User: The target is a Dabb family protein from Alphaproteobacteria. Its site is mostly helical, with a few strand and loop residues alongside.

Target sequence: MIGDRSLRLPASGGFMEKETDISCKYFAHMVFFQLLDLSDPAVDAFLDYCVRYLSGHDGQVHFSLGLRAVNIHRDVSDSSFDVAMHIVFKNRGKYDDYAASQQHADFITDTAGMSTGRRVSDSYIERAVVGLP

Starting minibinder, 73 residues: RKEAFRALHKKAQAFMKELIRFRFDNPAAFSAGRFDSPGVRAEYERLMSEALRLFAESGLSAADLEFYLENQV

A model of the two together, with the target as the first chain:
Amino acid sequence: MIGDRSLRLPASGGFMEKETDISCKYFAHMVFFQLLDLSDPAVDAFLDYCVRYLSGHDGQVHFSLGLRAVNIHRDVSDSSFDVAMHIVFKNRGKYDDYAASQQHADFITDTAGMSTGRRVSDSYIERAVVGLP
Amino acid sequence: RKEAFRALHKKAQAFMKELIRFRFDNPAAFSAGRFDSPGVRAEYERLMSEALRLFAESGLSAADLEFYLENQV
């Protein structure tokens, strides 16, 4: 097994070893939104909704929002999204709590019609070297 | 309609968590109607039947359920 030693406490007992596999890994949740209205005020309002409802959840160790880097023109660069949301949770269970939270449900209803599409990329973090400032 | 959904989610939060986690673990069941086993199919049918019942009791439609499931962020 490839162990992650930087973010885990050693534990005695078989239960923790199973939790150390996938369920104990940091979980990266990345969402790429397409927006209906790309005017500066509409984008700012959407970002404010994301912060209000989707940030500050228990177990979030990173939350950031970005606008697509429209000056990048590489063939492999995805240009289909407008806003990128990057969340890292301490583990999959904290992501499950986020997805089931009332705040998350309220985001879905309160921002209906602002986003025309989204793509999600989820991963278990296998290596973490340096965090953001 | 937002008020009805908010109230339903608050009342049935444990079930909604179970449904979302099942969808997360079994994406082909929702996108393609493909099931890894008869047990997964049975669980899908149980969860969706209950979700539709809860939504209908709240005056919400199958389309409202689909919107909720398709707009997870």
């Amino acid at each position: 097994m490839i162990g992650d030693r930087s973010l885990r406490l050693p534990a005695s007992g078989g239960f923790m070893e199973k939790e150390t596999d996938i369920s104990c890994k940091y979980f990266a949740h990345m969402v790429f939104f397409q927006l209906l209205d790309l005017s500066d005020p509409a984008v700012d309002a959407f970002l404010d909704y994301c912060v209000r409802y989707l940030s500050g959840h228990d177990g979030q160790v990173h939350f950031s929002l970005g606008l697509r880097a429209v000056n990048i023109h590489r063939d492999v660069s995805d240009s289909s999204f407008d806003v990128a949301m990057h969340i890292v949770f301490k583990n999959r269970g904290k992501y499950d709590d986020y997805a089931a939270s009332q705040q998350h449900a309220d985001f879905i209803t309160d921002t209906a019609g602002m986003s025309t599409g989204r793509r999600v990329s989820d991963s278990y973090i296998e290596r973490a070297v340096v965090g953001l400032p | 309609r937002k008020e009805a959904f908010r109230a339903l989610h608050k009342k049935a939060q444990a079930f909604m968590k179970e449904l979302i986690r099942f969808r997360f673990d079994n994406p082909a069941a929702f996108s393609a109607g493909r099931f890894d086993s008869p047990g997964v199919r049975a669980e899908y049918e149980r969860l969706m039947s209950e979700a539709l019942r809860l939504f209908a009791e709240s005056g919400l439609s199958a389309a409202d359920l689909e919107f909720y499931l398709e707009n997870q962020v």

How do they meet?

Reply: Every structure and outcome here is predicted, and none is measured. The binder's first helix lies along the target from Arg92 to Asp110, while its fourth helix and tail reach target His104, Ile108 and Arg118. Each round mutates the baseline, the best binder so far.

User: Would a variant with serine in place of His9 and tyrosine in place of Val73 be a stronger or weaker candidate?

Reply: Much weaker, the predictions say. Binder His9 hydrogen-bonds to target Ala100 and Gln102, and the terminal Val73 nestles among target Phe33, Leu54, His104 and Phe107. The variant cannot be placed reliably. Tyrosine may be too bulky, though either mutation could be responsible.

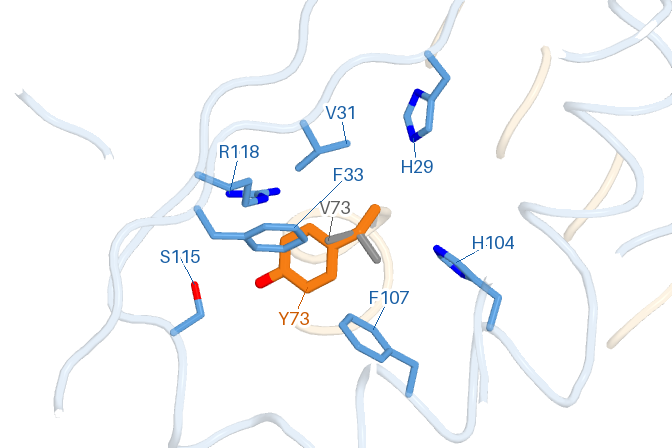
Tyrosine (orange) in place of Val73 (gray), near target Phe33, His104 and Phe107 (blue). Dashes in these pictures mark polar contacts in a single prediction; some don't hold up in repeat predictions, and the text doesn't count them.

User: Should lysine in place of Phe24 with glutamine in place of Asp25 be avoided?

Reply: Yes, predicted binding drops. Binder Phe24 rests against target Tyr95, and Asp25 forms a salt bridge with target Arg92. The new contacts are uncertain, but removing an acid and adding a positive charge near that arginine is plausibly unfavorable.

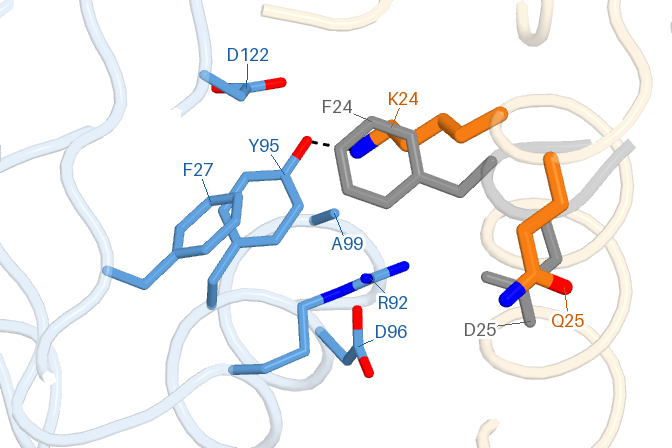
Lysine in place of Phe24 and glutamine in place of Asp25, near target Arg92 and Tyr95.

User: Characterise the outcome of glycine in place of His9 and glutamine in place of Val73.

Reply: Severely impaired binding is predicted, with no dependable arrangement of the complex. Glycine removes the histidine's contacts and may loosen the helix, while polar glutamine probably suits valine's largely hydrophobic pocket poorly.

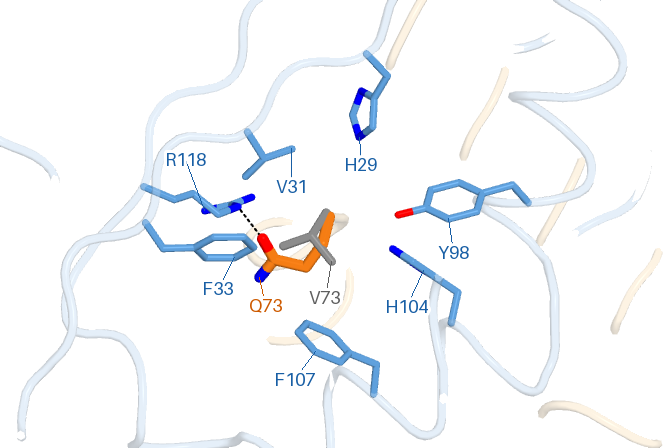
Glutamine in place of Val73, near target Phe33, Tyr98 and Phe107.

User: Tighter or looser with lysine in place of Arg21 and leucine in place of Phe24?

Reply: Neither, really, as modelled, so the baseline stays. Lysine touches target Asp96 as arginine does, and leucine keeps the contact with target Tyr95 while also reaching Asp96. Binder Gln13 loses its hydrogen bond to target Ala100. Conserving charge and hydrophobicity may explain the tolerance.

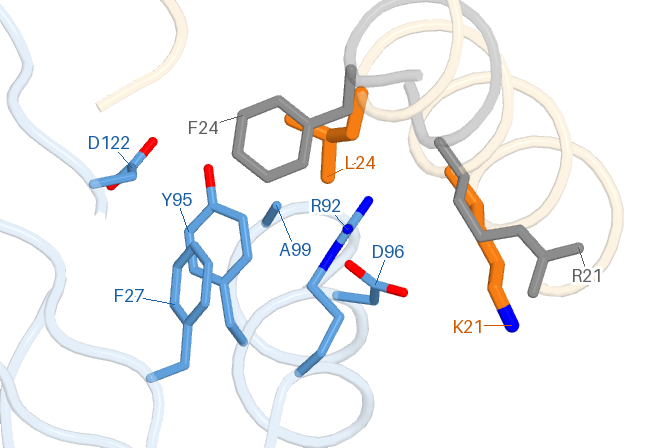
Lysine in place of Arg21 and leucine in place of Phe24, near target Tyr95 and Asp96.

User: Would valine in place of Arg6 and aspartate in place of Gln72 make a stronger or weaker candidate?

Reply: Weaker, by prediction. Binder Arg6 forms salt bridges with target Asp106 and Asp110, and Gln72 leans on target His104. The variant's placement is unresolved, but valine cannot pair with those acids, which may contribute.

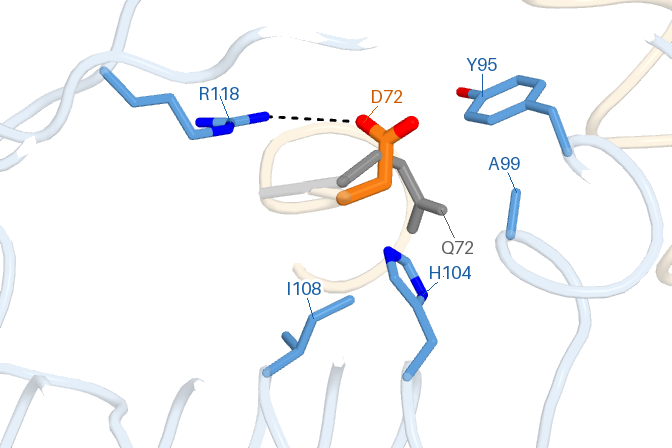
Aspartate in place of Gln72, near target His104 and Arg118.

User: Should isoleucine in place of Met16 with histidine in place of Phe24 be avoided?

Reply: No, predicted binding improves, and both join the baseline. Binder Met16 has no consistent partner, whereas isoleucine meets target Ala100. Histidine keeps a ring against target Tyr95. The added hydrophobic contact may help, as may a more polar ring near charged residues, but neither is tested alone.

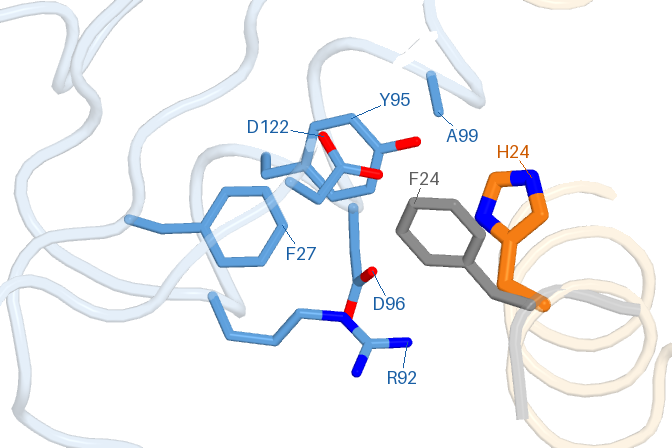
Histidine in place of Phe24, near target Arg92, Tyr95 and Asp96.

User: Characterise glutamate in place of Asp25, tryptophan in place of Tyr68 and serine in place of Gln72.

Reply: Greatly impaired binding is expected. In the baseline, Asp25 pairs with target Arg92, Tyr68 covers target Ala105 and Ile108, and Gln72 contacts target His104 and Arg118. No trustworthy structure emerges. Glutamate keeps the charge, but tryptophan might crowd the surface and serine might fall short of it.

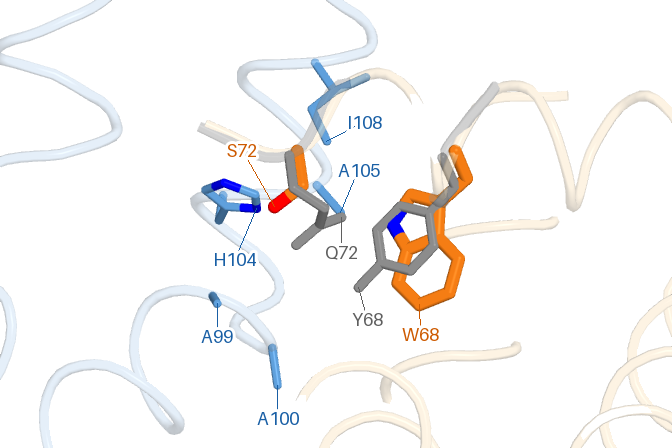
Tryptophan in place of Tyr68 and serine in place of Gln72, near target His104, Ala105 and Ile108.

User: Tighter or looser with isoleucine in place of Lys2, glutamate in place of Arg6 and aspartate in place of Asn71?

Reply: Far looser, as computed. Binder Lys2 and Arg6 pair with target Asp110 and Asp106 respectively, while Asn71 only grazes the target. The new geometry is uncertain, but losing both positive charges and bringing glutamate toward an acidic patch probably hurts.

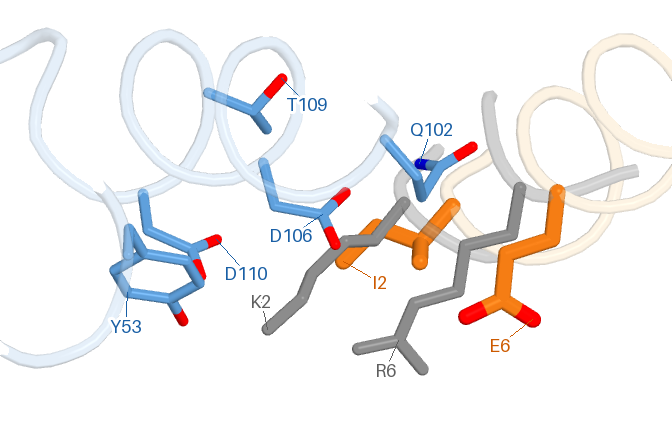
Isoleucine in place of Lys2 and glutamate in place of Arg6, near target Tyr53, Asp106 and Asp110.

User: Is the candidate stronger or weaker with isoleucine in place of both Phe5 and Arg6, and alanine in place of Ile16?

Reply: Much weaker in the predictions, which cannot settle its position. The salt bridge to target Asp106 becomes impossible, and smaller side chains at binder positions 5 and 16 may cover target Thr109 and Ala100 less well.

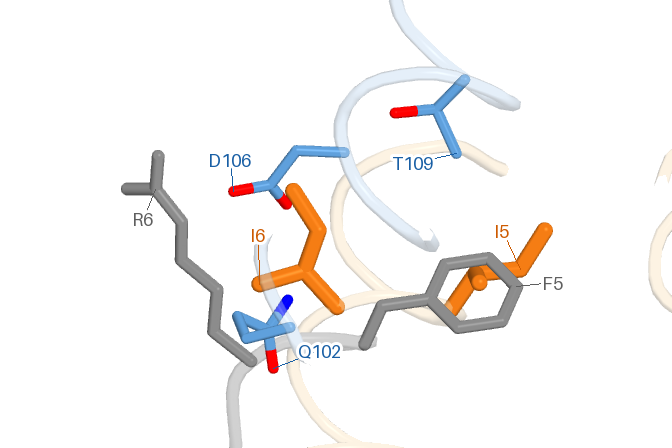
Isoleucine in place of both Phe5 and Arg6, near target Gln102, Asp106 and Thr109.

User: Should proline in place of Asp36 with lysine in place of the binder's Leu54 be avoided?

Reply: No, they boost predicted binding and are carried forward. Neither position holds a contact with the target, before or after. Elsewhere, binder His24 now touches and hydrogen-bonds to target Asp96. Proline might stiffen its loop, but direct contacts do not explain the gain.

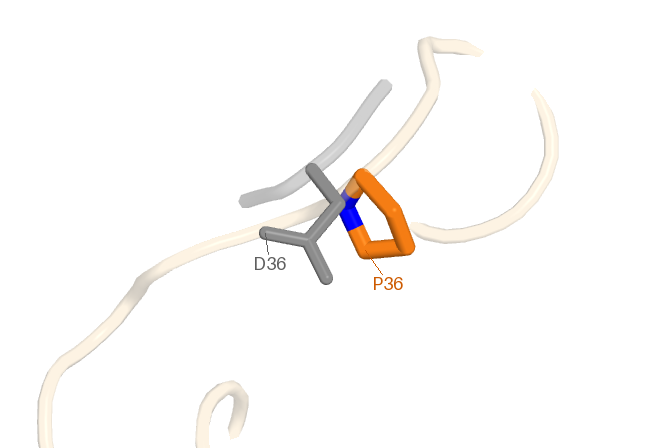
Proline in place of Asp36, with no target residue close enough to show.

User: Characterise leucine in place of His9 and glutamate in place of Lys11.

Reply: Sharply impaired binding, as modelled. Leucine touches target Gln102 and Ala105, but lacks histidine's contact with target Ser101 and hydrogen bond to Ala100. Binder position 11 stays off the interface. Binder Lys17 and Arg21 gain some packing, while Lys2 and His24 lose hydrogen bonds to target Tyr53 and Asp96, suggesting that the helix sits less well.

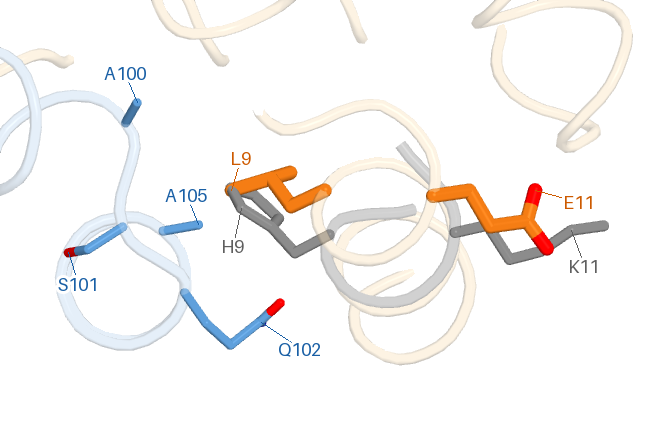
Leucine in place of His9 and glutamate in place of Lys11, with target Ser101, Gln102 and Ala105.

User: Tighter or looser with threonine in place of Lys17 and leucine in place of Ile20?

Reply: Looser, by prediction. Leucine preserves contact with target Ala99 and Ala100, but threonine only brushes Ala100, where lysine lies against it. Binder His24 loses its hold on target Asp96, although Asn71 gains a hydrogen bond to target Arg118. Threonine's shorter reach and lower helix propensity may matter.

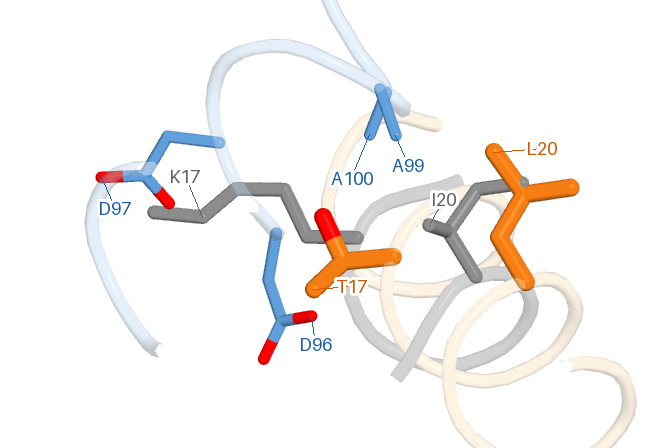
Threonine in place of Lys17 and leucine in place of Ile20, near target Ala99 and Ala100.

User: Would glutamine in place of His24 and threonine in place of Glu70 make a stronger or weaker candidate?

Reply: Weaker, the predictions suggest. Glutamine stays against target Tyr95 and trades histidine's hydrogen bond to target Asp96 for bonds to Arg92 and Tyr95. Threonine keeps the backbone bond to target Arg118. The lost Asp96 bond may matter, or perhaps the loss of negative charge near Arg118.

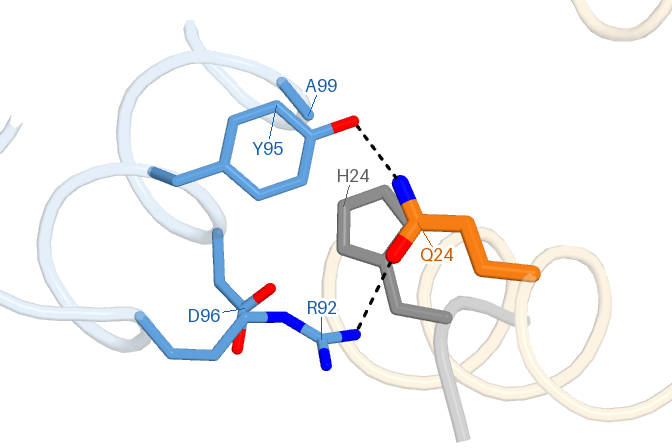
Glutamine in place of His24, near target Arg92, Tyr95 and Asp96.

User: Should serine in place of Phe5 with arginine in place of Gln13 be avoided?

Reply: Yes, expected binding falls steeply. Binder Phe5 covers target Thr109, and Gln13 hydrogen-bonds to the backbone of target Ala100. The variant has no convincing fit. Serine probably gives up the ring's packing, and arginine may be hard to accommodate.

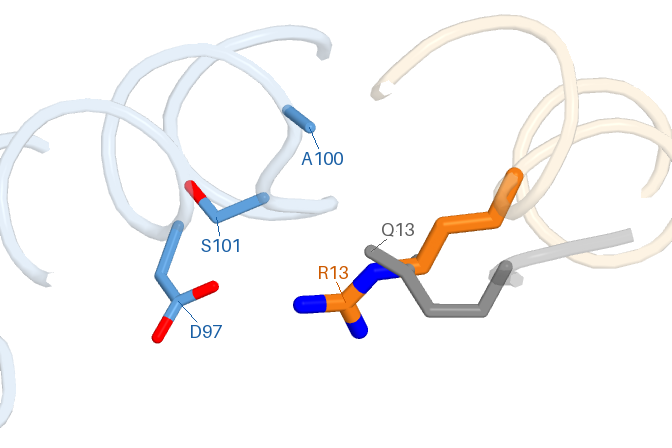
Arginine in place of Gln13, near target Asp97, Ala100 and Ser101.

User: Characterise phenylalanine in place of His9, glycine in place of Gln13 and glutamate in place of Arg41.

Reply: Improved binding is predicted, and all three enter the baseline. Phenylalanine lies across target Ser101, Gln102 and Ala105, while binder Gly13 and Glu41 make no lasting contact. The hydrogen bonds from binder His9 and Gln13 to target Ala100 vanish, so they appear dispensable. Given the round with leucine at position 9, a flat ring reaching Ser101 may be what counts, though accompanying mutations blur the comparison.

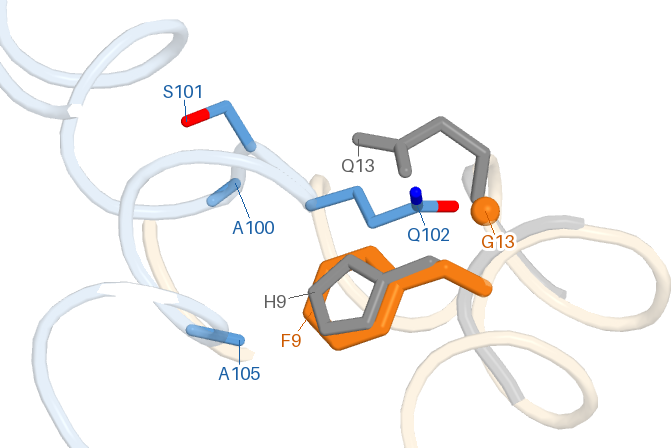
Phenylalanine in place of His9 and glycine in place of Gln13, near target Ala100, Ser101 and Gln102.

User: Tighter or looser with alanine in place of Arg21 and leucine in place of both Tyr68 and Val73?

Reply: Far looser, as computed, and the new contacts are unclear. Alanine cannot keep the salt bridge to target Asp96, although it removes a like charge near target Arg92. Leucine may cover target Ala105 and Ile108 less well than tyrosine, and may overfill valine's pocket.

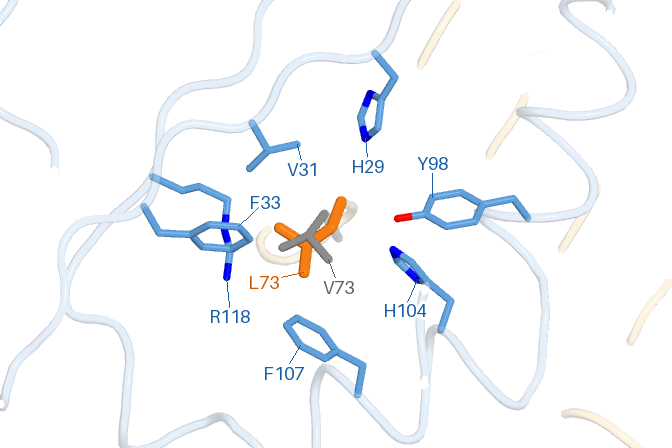
Leucine in place of Val73, near target Phe33, His104 and Phe107.

User: Which design comes out best?

Reply: The one carrying Phe9, Gly13, Ile16, His24, Pro36, Glu41 and Lys54, predicted to be far better than the start.

Its sequence: RKEAFRALFKKAGAFIKELIRFRHDNPAAFSAGRFPSPGVEAEYERLMSEALRKFAESGLSAADLEFYLENQV

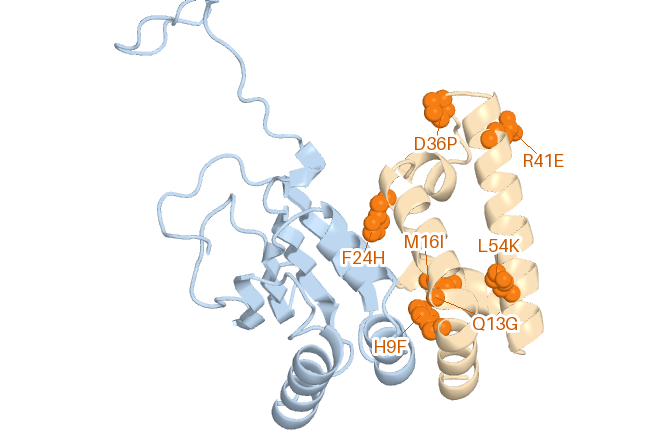
The final complex, with the target pale blue, the binder pale orange and the mutated side chains as orange spheres.

User: What does this target want from a binder?

Reply: The predictions favor a first helix with matched charges: Lys2 and Arg6 facing target Asp110 and Asp106, and Arg21 and Asp25 facing target Asp96 and Arg92. Between them, they favor aromatic rings at binder positions 5 and 9, with Ile16, Lys17 and Ile20 laying their carbon chains around target Ala100. Binder His24 offers both a ring for target Tyr95 and a hydrogen bond for Asp96.

At the binder's other end, they favor keeping Phe67 and Tyr68 over target Ile108, and Gln72 against target His104. Binder Val73 supplies a small hydrophobic side chain for the pocket, with its backbone bonded to target His29, Tyr98 and His104.

They disfavor variants that remove the positive charge at binder position 6, shrink Phe5, lose the ring at position 9 or enlarge Val73. Every round combines mutations, so each preference remains an inference.